Student: The target is 50S ribosomal protein L13 from the Parcubacteria group. The site takes in its N-terminal segment and nearby strands, loops and helix.

Target sequence: MEPAHITIDATGKSMGRLATQVVRVLLGKHTPEYKRNLQQVCPLVSIEHIDAVRFTGKKLSQKVYRYHTGYMGHLKEIKVKALFAAKPSAVFMHTIRGMLPKNNQRDKLLKNIIFT

Starting antibody Fv: VH: QVQLVQSGAEVKKPGSSVKVSCKASGYTFTDSEFHWVRQAPGQGLEWMGIIIPRSGNAYYNQRFKGRVTITADESTSTAYMELSSLRSEDTAVYYCARSSVYRPYELYWGQGTLVTVSS VL: DIVMTQTPLSLSVTPGQPASISCRSSQSVVDSNGKTYLHWYLQKPGQSPQLLIYKVSNRASGVPDRFSGSGSGTDFTLKISRVEAEDVGVYYCMQQLNQQLTFGQGTKLEIK

The predicted pose of the binder on its target:
Amino acid sequence: MEPAHITIDATGKSMGRLATQVVRVLLGKHTPEYKRNLQQVCPLVSIEHIDAVRFTGKKLSQKVYRYHTGYMGHLKEIKVKALFAAKPSAVFMHTIRGMLPKNNQRDKLLKNIIFT
Amino acid sequence: QVQLVQSGAEVKKPGSSVKVSCKASGYTFTDSEFHWVRQAPGQGLEWMGIIIPRSGNAYYNQRFKGRVTITADESTSTAYMELSSLRSEDTAVYYCARSSVYRPYELYWGQGTLVTVSS
Amino acid sequence: DIVMTQTPLSLSVTPGQPASISCRSSQSVVDSNGKTYLHWYLQKPGQSPQLLIYKVSNRASGVPDRFSGSGSGTDFTLKISRVEAEDVGVYYCMQQLNQQLTFGQGTKLEIK
Repeated sequence: MEPAHITIDATGKSMGRLATQVVRVLLGKHTPEYKRNLQQVCPLVSIEHIDAVRFTGKKLSQKVYRYHTGYMGHLKEIKVKALFAAKPSAVFMHTIRGMLPKNNQRDKLLKNIIFT
Repeated sequence: QVQLVQSGAEVKKPGSSVKVSCKASGYTFTDSEFHWVRQAPGQGLEWMGIIIPRSGNAYYNQRFKGRVTITADESTSTAYMELSSLRSEDTAVYYCARSSVYRPYELYWGQGTLVTVSS
Repeated sequence: DIVMTQTPLSLSVTPGQPASISCRSSQSVVDSNGKTYLHWYLQKPGQSPQLLIYKVSNRASGVPDRFSGSGSGTDFTLKISRVEAEDVGVYYCMQQLNQQLTFGQGTKLEIK
């Protein structure tokens, strides 16, 4: 019987391994029924203690996110390590978003992630 | 304050259907999980199923699969349970119970709805 | 399917005396994170069930400290150190693995 709600404790897990685990849960088991064209059951995923996730690696500590603000398109940068210190869930969500298929279901899948 | 108000008692004939409503207030509807549990006279509690509005999915006790449908309407903050092909053994008090997705073990129960099935 | 078995099914207790209720699950109620999803509810006469103990041993808000829960694996116990008149009702253990609920048969507590 498939779970309706899954809770994952982030304490001590690496960001990358946690993200992989969550993506597997969001996409479900590998079968033709789990493709975006078929009805899928996606559980609610609660992530506990996201502030205690390990965020390590030389490349990640130097990484920046780049984005534009306003209609004039002014370029802004934020160091990922600094964002992680302030809002670790935002870094995690950015990571998950990059790991999901680029289709119209991605935003729906992301809505199933909550942080507790 | 979380409040769950269920629809009123019903008397039904065998073979018919009943739809019980559960209006929720005091929190964000999409942060909820709604269970339906019934209790026949003098008997224990029997879980029927759950709906999770955030995911949009419902899950059922296999004993009721095929006869029970659980839905939710975010615009009215109301969860519904419909039981079809009623039999006399379906006479029971039907409870809705809500928890937040953050504290799923902490269920708040509605007042119950008596459904009587008699010929 | 997980079966929850309570013993005894009925208790008659003199006020001020202790009471103990046993609950056994047919299989593990521990999730993949090692958390045990076993809870206790009280249904007082004419009322909806209310939470007493969650995750084996944690008292819900407003529950007197004379109520305690313990156990591990498949064996769990609810204890009332000194039964009071307001404690009458039916006690249920409930497993909540994967948000799918199973109740024990219930234990009716009465005052002698």

Tutor: Every structure and binding effect here is a computer prediction rather than a measurement. Numbering is sequential along each chain. Binder residues carry VH or VL, and unmarked residues are the target's.

Student: VL Q100 rests against M1 and hydrogen-bonds to the E2 backbone. Does Q to L at VL position 100 weaken or strengthen binding?

Tutor: It strengthens predicted binding, so this mutant becomes the running best. Leucine loses the hydrogen bond but stays on M1, probably a good hydrophobic match. VL N98 also gains a backbone-to-backbone hydrogen bond with H5.

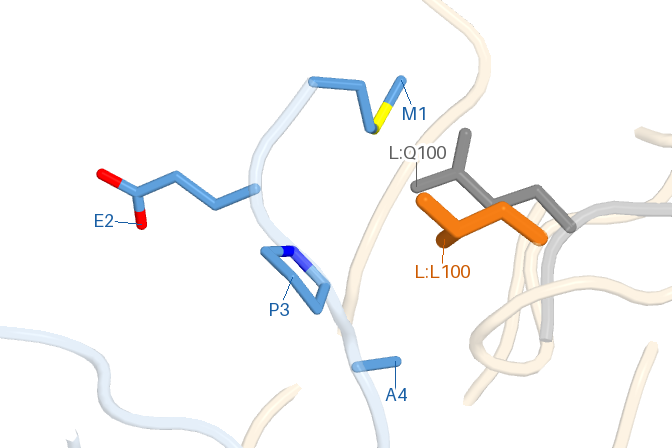
Q to L at VL position 100 beside M1 to A4, with the old side chain gray, the new one orange and target residues blue. These views use one predicted model apiece and draw its polar contacts as dashes; the text follows the consensus of the predictions, so the two can differ.

Student: VH E33 touches and hydrogen-bonds to H5, while VH R103 has no stable contact. With E to L at VH position 33 and R to N at VH position 103, is the binder stronger or weaker?

Tutor: Stronger, as modelled, and both carry forward. The leucine only grazes L44 and the asparagine makes no lasting contact. VH R54 gains packing against K111, while VL N33 loses D9. These contacts don't clearly explain the gain.

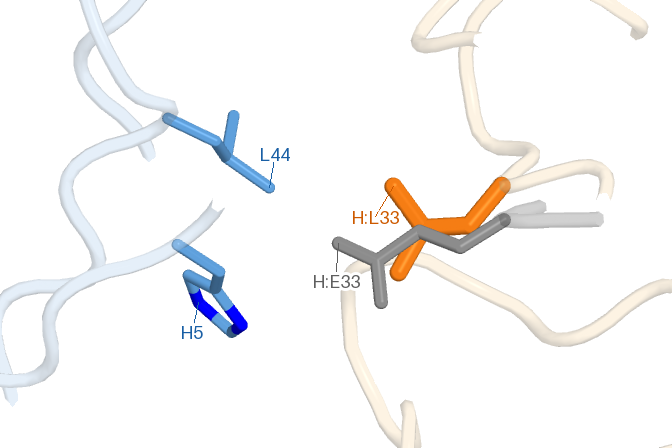
E to L at VH position 33, with H5 and L44.

Student: VL N98 lies against P3 and pairs its backbone with A4 and H5, and VL Q99 touches H5. Are N to T at VL position 98 and Q to Y at VL position 99 bad news?

Tutor: Yes, predicted binding suffers greatly, and the running best stands. No reliable pose emerges, so the new contacts are unknown. The pair may disturb the backbone pairing.

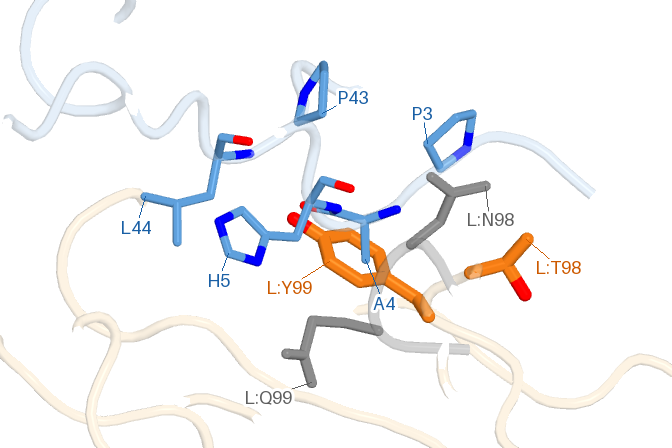
N to T at VL position 98 and Q to Y at VL position 99, overlaid on the earlier pose near P3, A4 and H5.

Student: VH N57 touches V41 and hydrogen-bonds to the C42 backbone, and VH V101 sits on L44 and I114. Say whether N to M at VH position 57 with V to K at VH position 101 hurts or helps.

Tutor: It hurts computed binding badly, so neither is kept. Methionine touches V41 and C42 without the hydrogen bond, lysine lies on I114 and T116, and VH Y59 loses P3. The missing bond or a charge on a hydrophobic patch could be responsible.

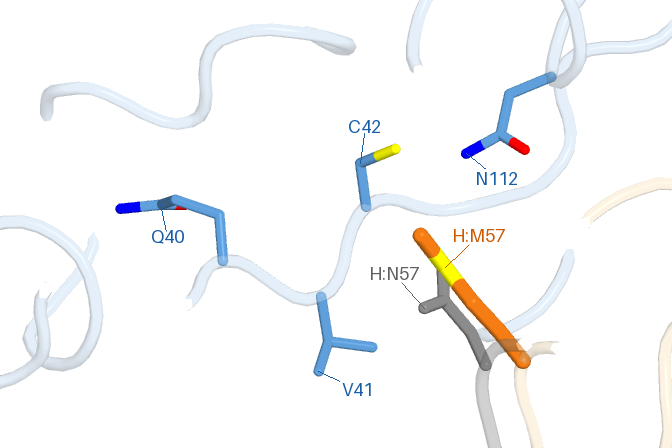
N to M at VH position 57, with Q40, V41, C42 and N112.

Student: VL K35 forms a salt bridge with E48, and VL L100 contacts M1. Should K to Y at VL position 35 and L to H at VL position 100 go into affinity maturation?

Tutor: No, together they are predicted to undermine binding. Tyrosine merely brushes E48 and H49. Histidine keeps M1 and bonds to the E2 backbone, but VH W47 loses M1. The missing salt bridge is one plausible cost.

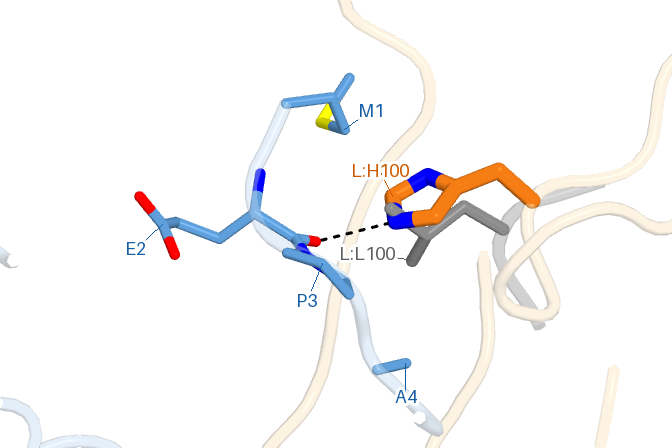
L to H at VL position 100, with M1 to A4.

Student: Back to VH N57, against V41 and the C42 backbone. Does N to S at VH position 57 weaken or strengthen binding?

Tutor: It strengthens modelled binding and joins the running best. Serine keeps both interactions. VH L33 settles on L44 and VH I52 trades A4 for P43, though VH R54 loses I114. The shorter side chain may let its neighbours fit more closely.

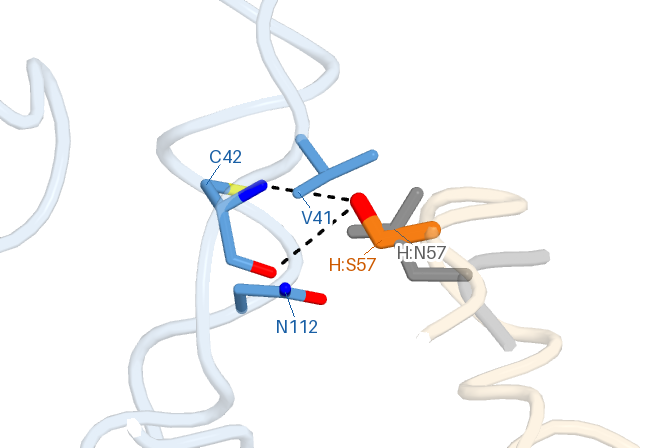
N to S at VH position 57, with V41, C42 and N112.

Student: So VH I52 covers P43 and L44, and VH S57 holds V41 and C42. Which describes I to Q at VH position 52 with S to Q at VH position 57, stronger or weaker?

Tutor: Far weaker in the prediction, so both are dropped. VH Q52 keeps L44 and bonds to the A4 backbone, while VH Q57 bonds to the Q40 backbone instead of C42. VH L33 loses L44, and VH S55 loses its hydrogen bond to N112. Longer polar side chains seem to fit poorly here.

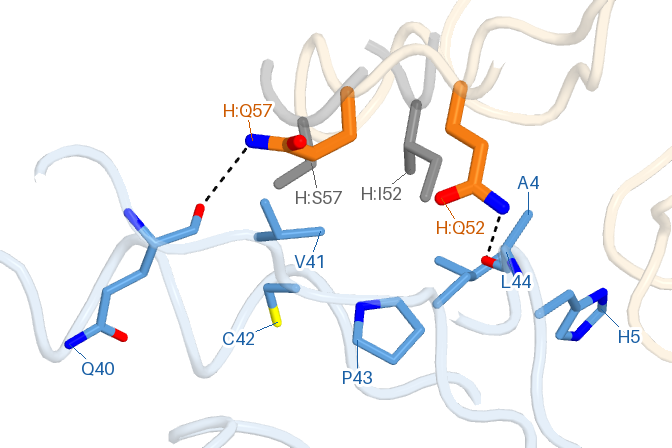
I to Q at VH position 52 and S to Q at VH position 57, with A4 and Q40 to L44.

Student: VH S55 hydrogen-bonds to N112, and VH P104 skims H5. Are S to T at VH position 55 and P to D at VH position 104 bad news?

Tutor: Yes, expected binding falls, and neither stays. Threonine touches N112 without the bond, and aspartate lies against H5. Nearby contacts shift, with VH L33 leaving L44. Losing the bond or proline's rigidity may matter.

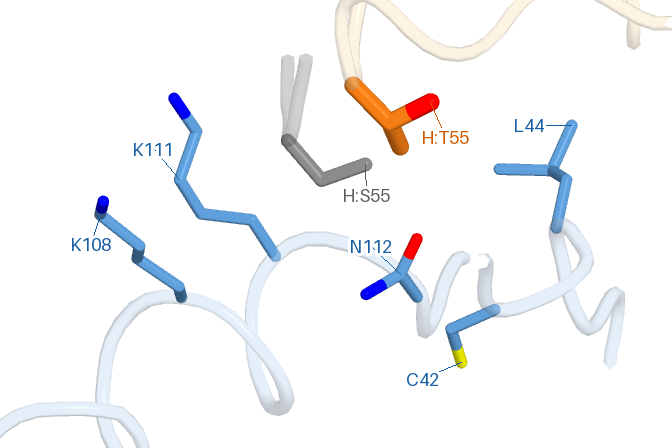
S to T at VH position 55, with K108, K111 and N112.

Student: With VH P104 again skimming H5 and VL L100 on M1, does P to H at VH position 104 plus L to F at VL position 100 hurt or help?

Tutor: It hurts predicted binding, so the running best holds. Histidine meets H5, phenylalanine spans M1 to A4, and VL Q99 gains a hydrogen bond to H5. The added contacts leave the decline unexplained.

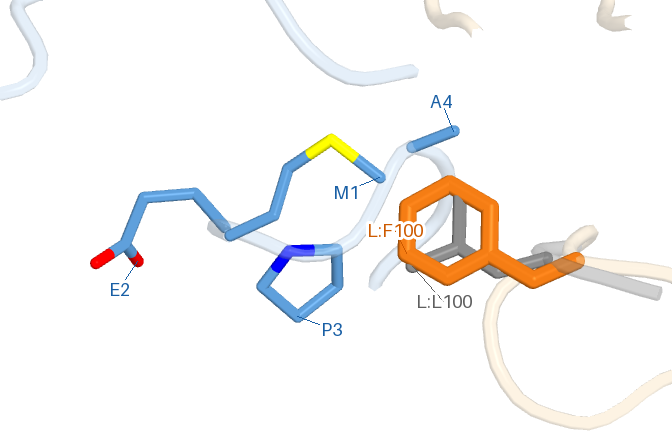
L to F at VL position 100, with M1 to A4.

Student: VH Y105 has no persistent contact, and VL N33 hydrogen-bonds to the T7 backbone. Should Y to T at VH position 105 and N to T at VL position 33 go into affinity maturation?

Tutor: Yes, the pair boosts computed binding and carries forward. VH T105 also lacks a stable contact. VL T33 rests on T7 while VL S32 takes over the backbone bond. That arrangement may help, but neither mutation can be credited alone.

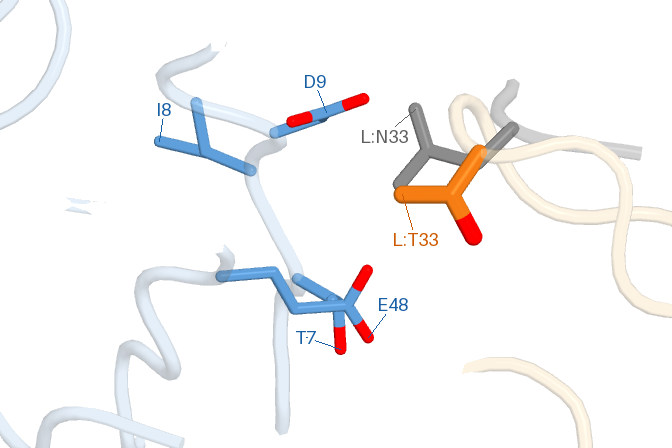
N to T at VL position 33, with T7, I8, D9 and E48.

Student: VH P53 makes no lasting contact, and VL T33 sits on T7. Does P to V at VH position 53 with T to N at VL position 33 weaken or strengthen binding?

Tutor: Neither. Predicted binding is about steady, and the running best stays. Valine makes no stable contact, asparagine grazes T7, D9 and E48, and VL S32 loses its bond. The T7 arrangement may therefore be dispensable.

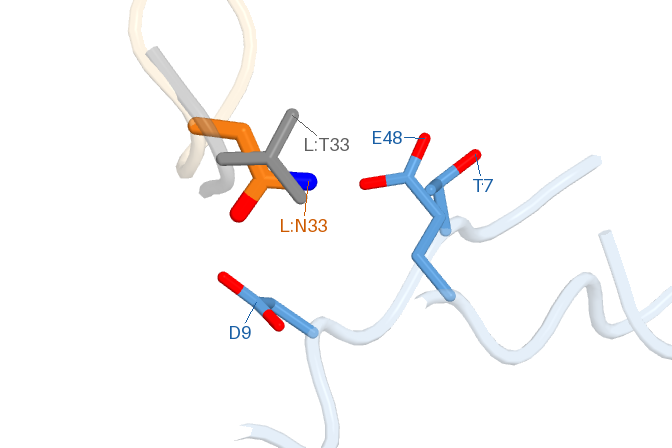
T to N at VL position 33, with T7, D9 and E48.

Student: VL Q99 lies against H5. Does Q to Y at VL position 99, on its own, give a stronger or a weaker binder?

Tutor: A weaker one, as modelled, so it is set aside. Tyrosine keeps the H5 contact and adds a hydrogen bond to it, so the contacts don't account for the loss.

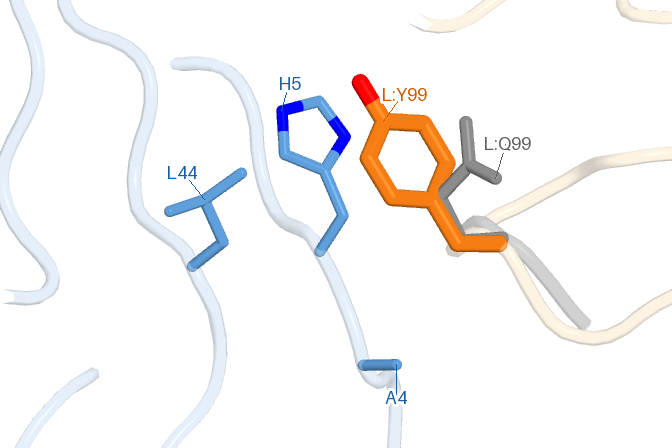
Q to Y at VL position 99, with A4, H5 and L44.

Student: VH A58 brushes V41, and VH V101 covers L44 and I114. Are A to L at VH position 58 and V to T at VH position 101 bad news?

Tutor: Yes, computed binding drops, and neither is kept. Leucine skims N37, Q39 and Q40, and threonine retains only L44. VH I52 loses P43 and L44, and VH S57 loses V41, suggesting looser hydrophobic packing.

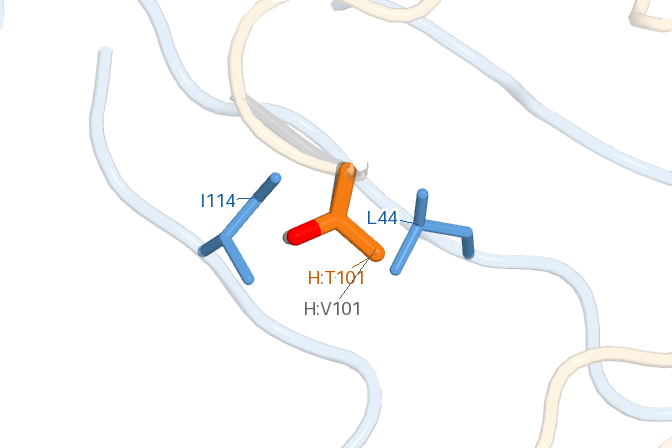
V to T at VH position 101, with L44 and I114.

Student: VH S55 bonds to N112, and VH V101 still spans L44 and I114. Say whether S to Y at VH position 55 with V to L at VH position 101 hurts or helps.

Tutor: It hurts predicted binding severely, and both are dropped. Tyrosine touches N112 without the bond, and leucine reaches only L44. VH L33 and VH I52 both leave L44, and the latter also loses P43. Added bulk may push the surfaces apart.

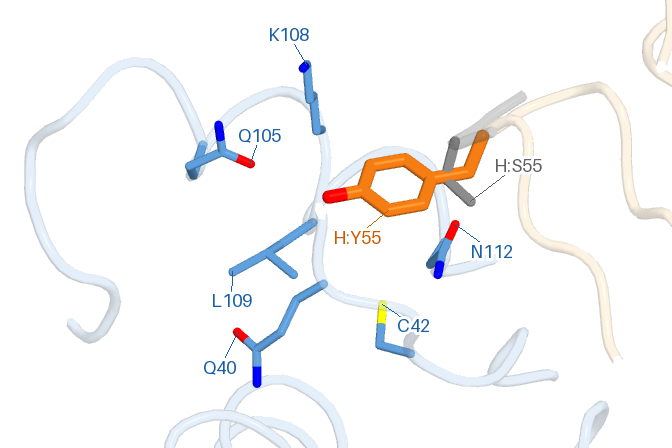
S to Y at VH position 55, with K108, L109 and N112.

Student: Which design is best overall?

Tutor: The one with VH L33, S57, N103 and T105, plus VL T33 and L100. It is predicted to bind far better than the start, with a confidently modelled interface.

Its sequence: VH: QVQLVQSGAEVKKPGSSVKVSCKASGYTFTDSLFHWVRQAPGQGLEWMGIIIPRSGSAYYNQRFKGRVTITADESTSTAYMELSSLRSEDTAVYYCARSSVYNPTELYWGQGTLVTVSS VL: DIVMTQTPLSLSVTPGQPASISCRSSQSVVDSTGKTYLHWYLQKPGQSPQLLIYKVSNRASGVPDRFSGSGSGTDFTLKISRVEAEDVGVYYCMQQLNQLLTFGQGTKLEIK

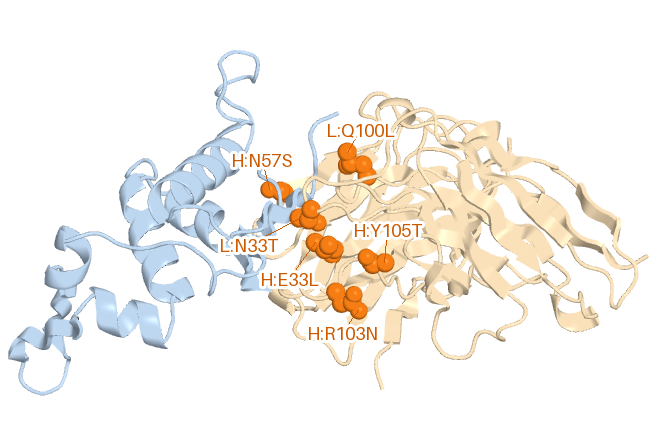
The whole final complex, with the target pale blue, the binder pale orange and side chains changed from the start as orange spheres.

Student: What does this target want from a binder?

Tutor: The predictions favor aliphatic side chains around P43, L44 and I114, supplied by VH L33, I52 and V101, and leucine at VL position 100 against M1. Aromatic side chains add packing, with VH Y59 on E2 to A4 and V41, and VH Y102 on I114. Small serines suit VH positions 55 and 57, bonding to N112 and the C42 backbone. The favored design also keeps VL K35 opposite E48, the backbone pairing of VL N98, and VL Q99 on H5.

The predictions disfavor tyrosine at VL position 99. They also argue against enlarging VH S55 or S57, replacing VH V101 or P104, and removing the salt bridge, though that evidence comes from paired mutations. Extra contacts alone do not assure better predicted binding.